A tyrosine at the end of a helix marks this site on an HTH LysR-type domain protein from Pedobacter quisquiliarum. Around it lie small hydrophobic residues, charged side chains and a second tyrosine in a loop.

The target: MPPIKSITLNIHQLEHIIALDRFKNLSKAAEYCYVAEATLNTTIKKLEVQLGIVLFTRVQKHVYTTDAGAEIIVEAKKIVEQSEVLVATAKKIKSNLTAQAKVLADQTLV

The starting nanobody: QVQLVETGGGLVQPGGSLRLSCTASGFTVEDYNMTWYRQAPGKQRELVAVIRADDGTTNYTDSVRGRFTISRDNTKNMVYLQMNSLKPEDTAVYYCNVGLRDSWGQGTQVTVSS

Here is the predicted structure of the unmutated complex.
């Protein structure tokens, strides 16, 4: 079994499993994620293979999150939320740098 | 410190219109996927509409497509749901939400009388 830190995780894969857990329905999760159902299903299956864990089962058309899936999704939510904080922080820093550059440019012209 | 306050619900006749508002604090709505959900009595909360953070692309559940419009006002840090051609089956408590987080407001009641 490869070391856990060697597994490549994609934020979109995490969003997809969180959405499927939220909506319990492949079609609704795909609507939220703005992807085709087939794409969502493939992305989730790929993640399950990478982790070596079955996250979801299906009975007819209803999707059920496994107990192991529920534990993984708790961690996935933390990662996605922190990634959103990172992007928001970067935007704030960029805005401050742009404002500083404008102030310096105005002072140079005066 | 993330807070979402839904307003604009009420009682309307079939075929009527309402505009719901979601006032957000503790984050910038432009930076997140923002969603409207609804929950009818005895049913699970279901997706209604989403506006994506990256390019503002919108999507809707099939039962409301063409009748509802999600939008945002980044200067007021607000998200809206314009609901037209309302039907009795649209009767529910409506919630806005940020991303896929489990942080929910109190919601706003929409009642469409038959």
């Amino acid at each position: 079994m490869p070391p856990i830190k060697s597994i490549t995780l994609n934020i979109h894969q995490l969003e997809h499993i969180i959405a499927l857990d939220r909506f319990k329905n492949l079609s609704k999760a795909a609507e939220y994620c703005y992807v085709a159902e087939a794409t969502l299903n493939t992305t989730i299956k790929k993640l399950e293979v990478q982790l070596g864990i079955v996250l979801f089962t299906r009975v007819q058309k209803h999707v059920y999150t496994t107990d192991a899936g529920a534990e993984i999704i708790v961690e996935a939510k933390k990662i996605v939320e922190q990634s959103e904080v990172l992007v928001a922080t970067a935007k704030k820093i960029k805005s401050n740098l742009t404002a500083q550059a404008k102030v310096l440019a105005d002072q140079t012209l005066v | 410190q993330v807070q979402l306050v839904e307003t604009g619900g009420g009682l309307v006749q079939p075929g009527g219109s309402l505009r719901l508002s979601c006032t957000a604090s503790g984050f910038t709505v432009e930076d997140y996927n923002m969603t409207w959900y609804r929950q009818a009595p005895g049913k699970q909360r279901e997706l209604v509409a989403v506006i994506r953070a990256d390019d503002g692309t919108t999507n809707y559940t099939d039962s409301v497509r063409g009748r509802f419009t999600i939008s945002r006002d980044n200067t007021k840090n607000m998200v809206y749901l314009q609901m037209n051609s309302l039907k009795p089956e649209d009767t529910a408590v409506y919630y806005c939400n940020v991303g896929l987080r489990d942080s929910w407001g109190q919601g706003t009641q929409v009642t469409v009388s038959s």

Every structure and effect on binding here is a computed estimate, not a measurement. Numbering is sequential along each chain, and all mutations are in the binder. Each design is built on the baseline, the best so far. The first baseline is the starting nanobody, which the model cannot confidently place on the target.

Q: Is Asp54Ser predicted to weaken binding?

A: No, to strengthen it, so this design becomes the baseline. Ser54 in CDR2 makes no lasting contact with the target, leaving the gain unexplained by contacts.

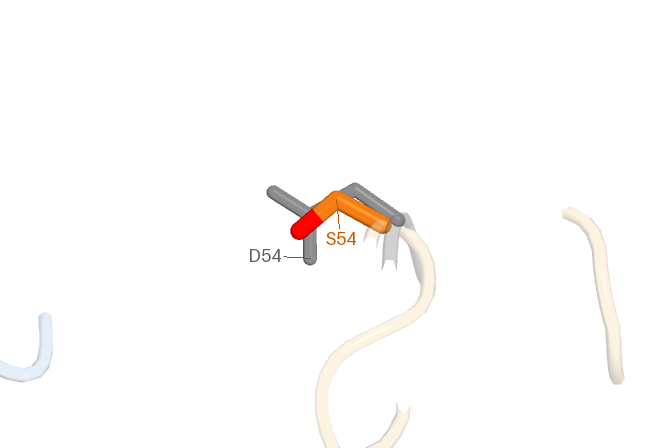
Asp54Ser, with no target residue close enough to draw; close-ups show old side chains gray, new ones orange and target residues blue. In every panel, a dashed line is a polar contact in that particular model; the text counts only contacts that most of the models share.

Q: If the Arg101Ser variant were made, would it lose grip?

A: Yes, its predicted grip loosens sharply. In CDR3, Arg101 forms a salt bridge with target Glu84 and a backbone hydrogen bond to target Arg22. With serine the pose becomes uncertain, suggesting that this baseline needs the charge pair.

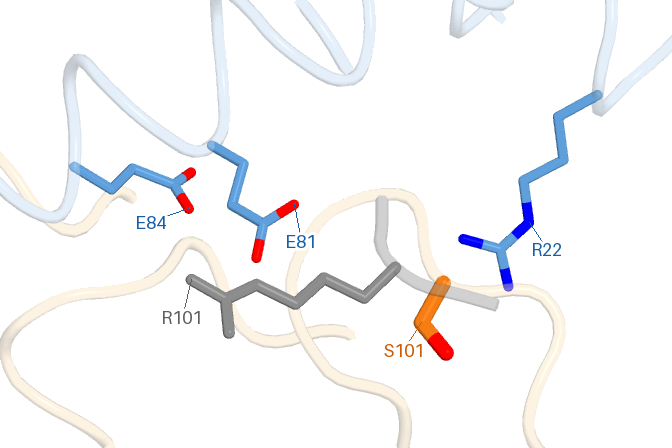
Arg101Ser beside target Arg22, Glu81 and Glu84.

Q: In the model, does Asn59Tyr+Asp102Trp tighten or loosen the complex?

A: It loosens it greatly, and no reliable pose remains. Asn59 in CDR2 hydrogen-bonds to the backbone of target Glu31 and touches target Tyr34, while Asp102 in CDR3 pairs with target Arg22 and Lys77. Either aromatic replacement could disrupt this polar network.

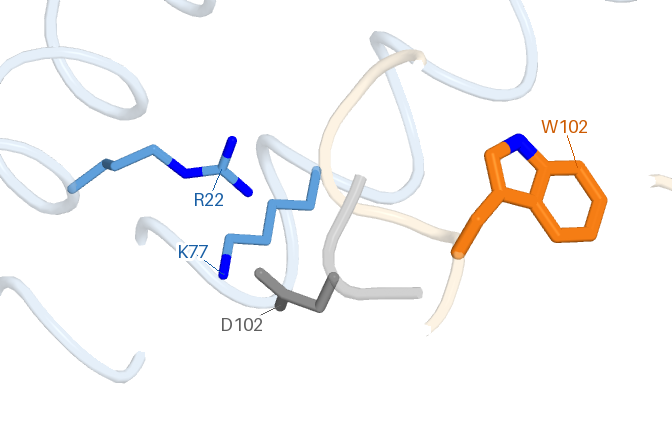
Asp102Trp, laid onto the baseline pose, near target Arg22 and Lys77.

Q: Is binding preserved with Ala53Lys+Thr57Ile?

A: It is predicted to be preserved and improved, and both CDR2 mutations are kept. Lys53 reaches target Glu15 for a salt bridge, where alanine had no stable partner. Ile57 retains threonine's packing against target Tyr34 and adds a backbone hydrogen bond to it. Either could supply the gain.

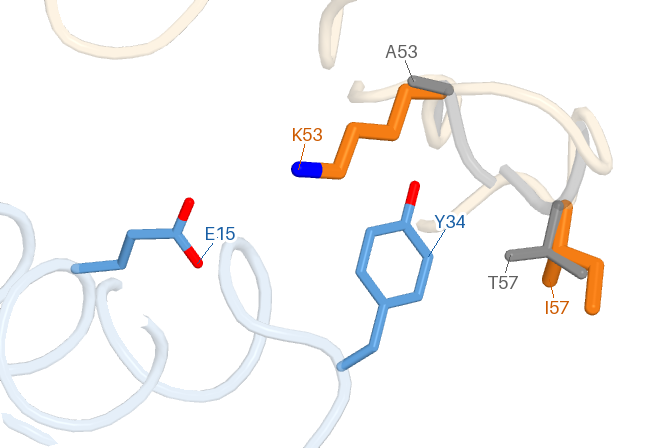
Ala53Lys+Thr57Ile with target Glu15 and Tyr34.

Q: Does Asp55Ser+Arg101Ser compromise binding?

A: No, modelled binding strengthens, making this the baseline. Position 55 in CDR2 has no steady partner before or after. Ser101 keeps the backbone bond to target Arg22 but gives up the salt bridge with target Glu84, while binder Asn33 and Thr35 gain contacts with target Tyr32. Arg101Ser was costly earlier, so context matters: perhaps Lys53, which pairs with target Glu84 in this design, makes the arginine dispensable.

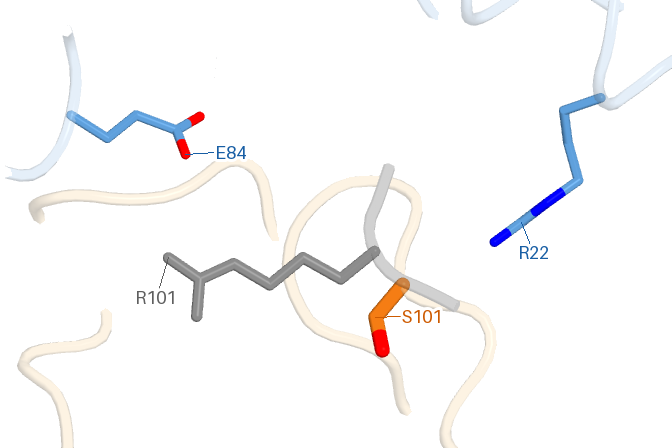
Arg101Ser beside target Arg22 and Glu84.

Q: Which binds more strongly, Tyr32Phe+Arg52Pro or the baseline?

A: The baseline, by a wide predicted margin. In CDR1, binder Phe32 lies against target Glu84 just as the tyrosine does. In CDR2, however, Pro52 loses arginine's salt bridge with target Glu15, its hydrogen bond to the backbone of target Tyr32 and its packing against target Cys33. That makes proline the likelier cause.

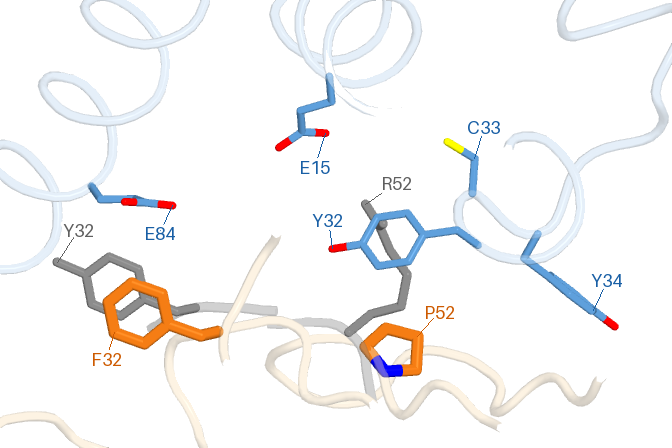
Tyr32Phe+Arg52Pro near target Glu15, Tyr32, Cys33 and Glu84.

Q: Does Asn33Gln+Asn97Trp weaken binding?

A: Yes, severely in the model, which no longer settles on a pose. Asn33 in CDR1 touches and hydrogen-bonds to target Tyr32, and Asn97 in CDR3 grazes target Arg22. Both replacements are larger and may crowd the interface.

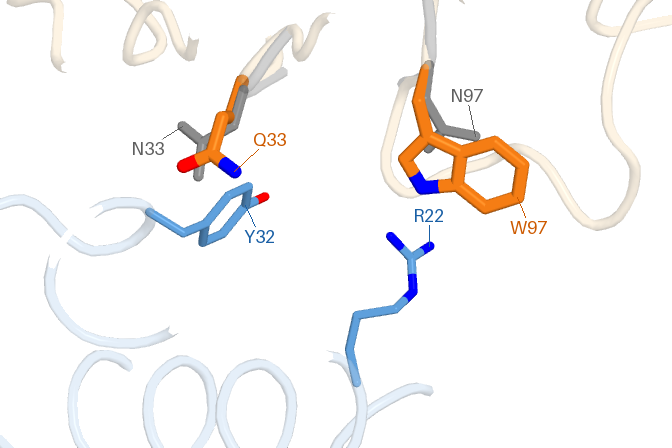
Asn33Gln+Asn97Trp, laid onto the baseline pose, near target Arg22 and Tyr32.

Q: Would a Gly56Ser variant lose grip?

A: Yes, its computed grip loosens. Neither residue at this CDR2 position holds the target, though binder Asp31 loses touch with target Ala88. The loop may need glycine's flexibility, but the contacts give no clear explanation.

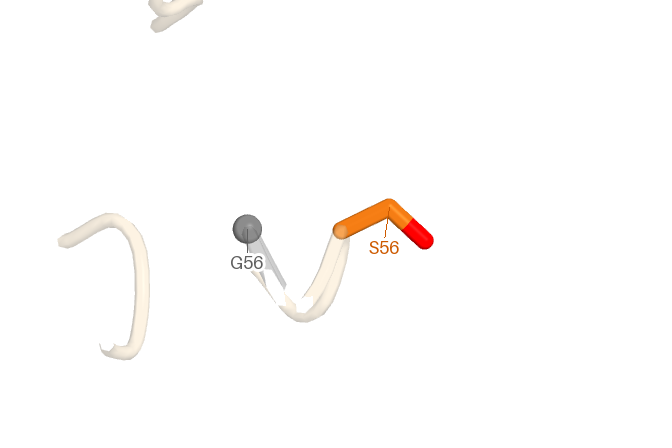
Gly56Ser, with no target residue close enough to draw.

Q: Does Asp31Phe+Ile57Ser tighten or loosen the modelled complex?

A: It loosens it. In CDR1, Phe31 keeps aspartate's contact with target Ala88 but trades a salt bridge with target Lys91 for packing. Ser57 still meets target Tyr34, with less hydrophobic surface to offer the ring. Either change could be responsible.

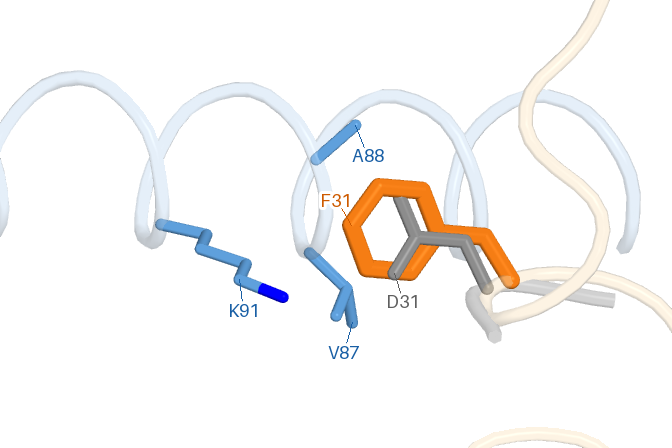
Asp31Phe near target Val87, Ala88 and Lys91.

Q: Does Asn97Ile+Ser101Thr preserve binding?

A: No, predicted binding is reduced. Ile97 still just brushes target Arg22, and Thr101 keeps the backbone bond to it. Elsewhere, binder Thr35 slips off target Tyr32 and binder Arg52 off target Cys33, so the branched side chains may shift the fit indirectly.

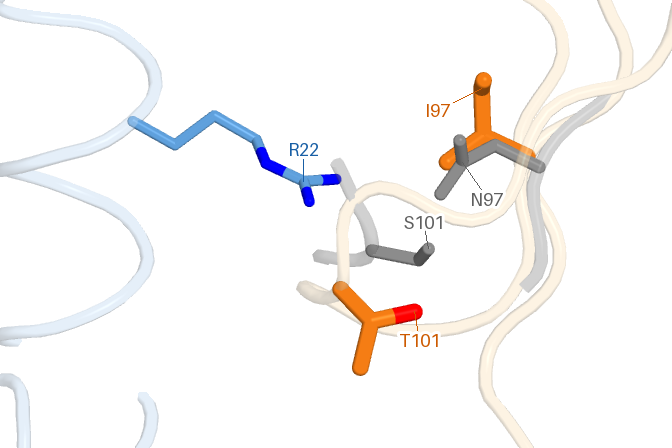
Asn97Ile+Ser101Thr beside target Arg22.

Q: Is binding compromised by Thr58Ile+Gly99Ser?

A: No, it looks about the same in the model, and the baseline stays. Position 58 in CDR2 only skims target Tyr34 either way. In CDR3, Gly99 grazes target Tyr32, whereas Ser99 hydrogen-bonds to target Glu84. Binder Asp31 loses contact with target Ala88, possibly offsetting that bond.

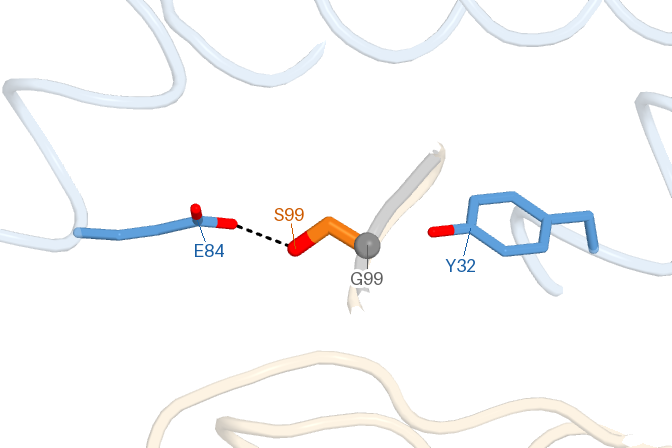
Gly99Ser near target Tyr32 and Glu84.

Q: How does Val50Trp rank against the baseline?

A: The baseline is expected to bind more strongly. Val50 in CDR2 rests against target Tyr32. Tryptophan spreads across target Glu31, Tyr32 and Tyr34 and adds hydrogen bonds, but binder Asn33 and Thr35 lose their hold on target Tyr32. The large ring seems to gain contacts at its neighbours' expense.

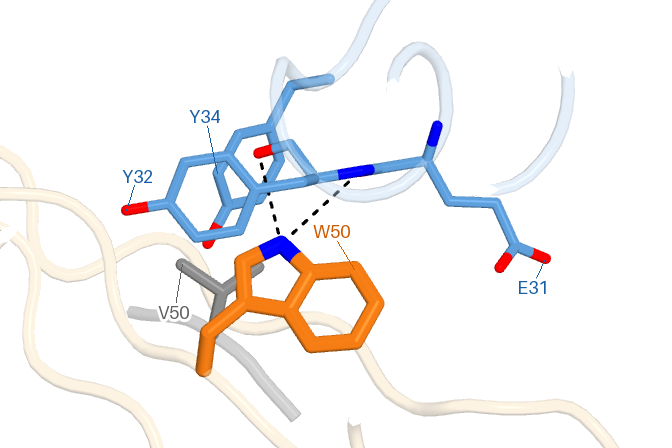
Val50Trp with target Glu31, Tyr32 and Tyr34.

Q: Does Ile57Met+Leu100Ile weaken binding?

A: Yes, predicted binding drops steeply. Met57 stays against target Tyr34. In CDR3, Leu100 nestles among target Ile18, Ala19, Arg22, Phe23 and Tyr32, with a backbone bond to Arg22, whereas Ile100 reaches only target Ile18 and Lys77. Branching close to the backbone probably suits this pocket poorly.

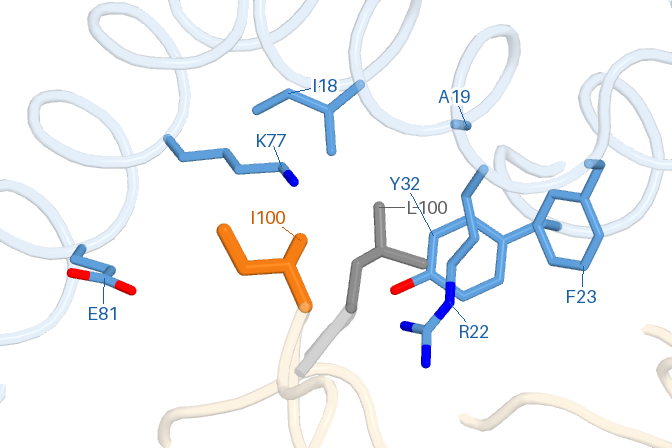
Leu100Ile among target Ile18, Ala19, Arg22, Phe23, Tyr32 and Lys77.

Q: Would the Asp31Val+Leu100Phe variant lose grip?

A: No, its predicted grip tightens, and it becomes the baseline. Val31 gives up the salt bridge with target Lys91 but lies along target Glu84, Val87, Ala88 and Lys91. Phe100 keeps most of leucine's contacts and its backbone bond, exchanging target Phe23 for Glu15. Better hydrophobic packing at either position could explain the gain.

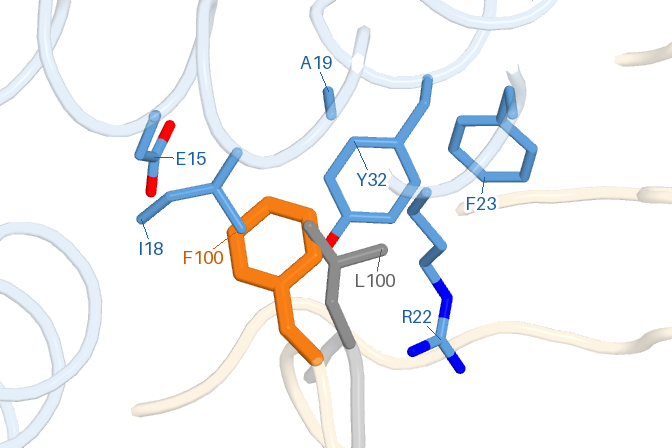
Leu100Phe among target Glu15, Ile18, Ala19, Arg22, Phe23 and Tyr32.

Q: In the model, is the complex tighter or looser with Arg52Gly+Phe100Trp?

A: Much looser. Trp100 stays in the pocket, adding a hydrogen bond to target Glu15 and contact with target Phe23. Gly52 loses all of arginine's interactions, and binder Asn97 and Gly99 lose hydrogen bonds to target Arg22 and Tyr32, respectively. The missing arginine is a likely cause, though tryptophan may also displace its neighbours.

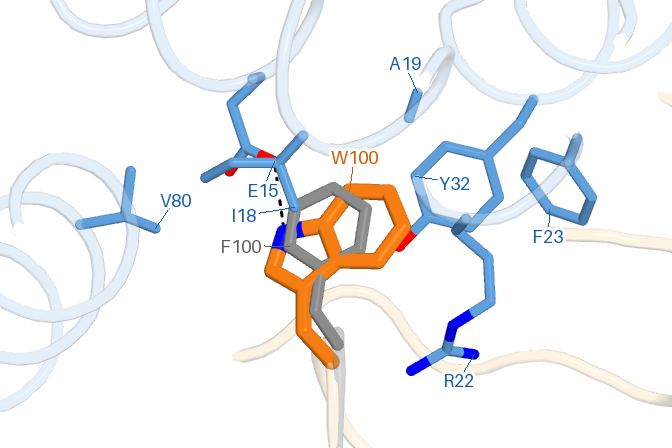
Phe100Trp near target Glu15, Ile18, Arg22, Phe23 and Tyr32.

Q: Is binding preserved in the Arg52Ile+Asn59Lys variant?

A: No, computed binding is greatly reduced. Ile52 touches target Tyr34 but cannot reproduce arginine's salt bridge or hydrogen bond. Lys59 lies against target Glu31 and Tyr34, without asparagine's bond to the Glu31 backbone. Packing appears to be a poor substitute for these polar links.

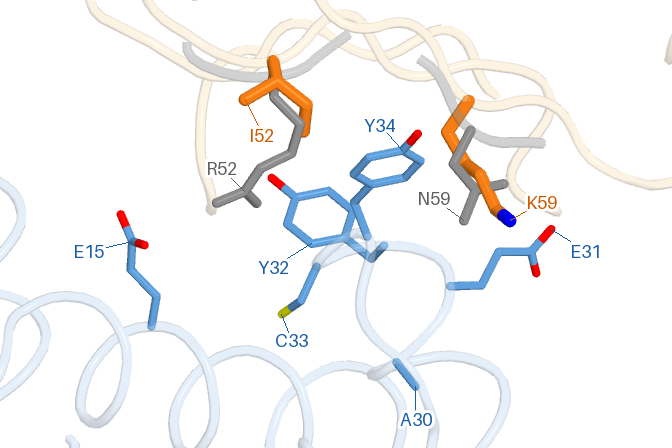
Arg52Ile+Asn59Lys near target Glu15, Glu31, Tyr32, Cys33 and Tyr34.

Q: Does Val31Asp+Lys53Ser compromise binding?

A: Yes, in the prediction it does. Asp31 regains its salt bridge with target Lys91, but valine's packing goes, as does binder Glu30's bridge to that lysine. Ser53 loses the salt bridges with target Glu15 and Glu84. Both mutations may contribute.

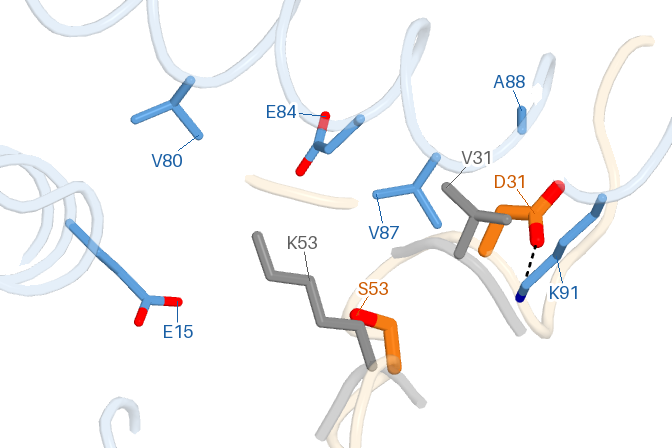
Val31Asp+Lys53Ser near target Glu15, Glu84, Val87, Ala88 and Lys91.

Q: Which holds the target more strongly, Val31Leu+Arg52Ile or the baseline?

A: The baseline appears far stronger, and the model cannot place the variant reliably. Leucine enlarges the side chain facing target Val87 and Ala88, while isoleucine removes the charge that pairs with target Glu15. Every design lacking Arg52 fares much worse, which points to that loss, although each also carries another mutation.

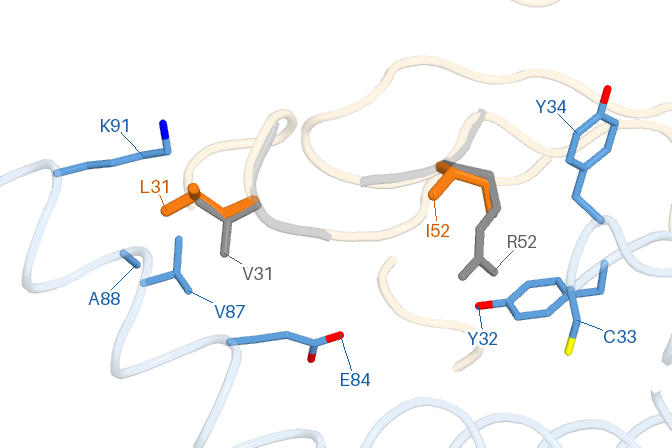
Val31Leu+Arg52Ile, laid onto the baseline pose, near target Tyr32, Cys33, Val87, Ala88 and Lys91.

The best design carries Asp31Val+Ala53Lys+Asp54Ser+Asp55Ser+Thr57Ile+Leu100Phe+Arg101Ser. It has a confidently modelled interface and is predicted to bind far better than the start.

Its sequence: QVQLVETGGGLVQPGGSLRLSCTASGFTVEVYNMTWYRQAPGKQRELVAVIRKSSGITNYTDSVRGRFTISRDNTKNMVYLQMNSLKPEDTAVYYCNVGFSDSWGQGTQVTVSS

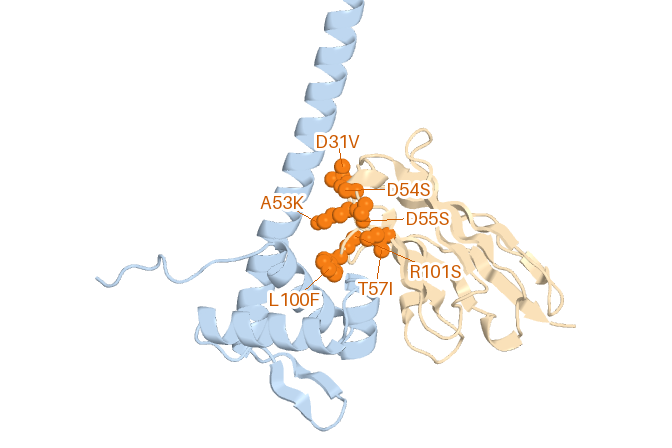
The final complex, with the target pale blue, the binder pale orange and side chains that differ from the start as orange spheres.

For this target, the predictions favor phenylalanine at binder position 100, in the pocket lined by target Ile18, Ala19, Arg22 and Tyr32. They favor positive side chains facing the glutamates, with binder Arg52 reaching target Glu15 and binder Lys53 reaching both Glu15 and Glu84. Target Arg22 is met by binder Asp102 and by hydrogen bonds from binder Tyr37, Asn97 and the CDR3 backbone.

Around target Tyr32, the modest side chains of binder Asn33, Thr35 and Val50 are preferred. Target Tyr34 is covered by binder Ile57 and Asn59, and the patch at target Val87 and Ala88 suits a compact hydrophobic residue such as binder Val31.

In the binder, the predictions argue against replacing Arg52 or Gly56, putting tryptophan at 50 or isoleucine at 100, and removing Arg101 without another partner for target Glu84. Most of these preferences come from paired mutations, so they are firmer for the combinations than for any single residue.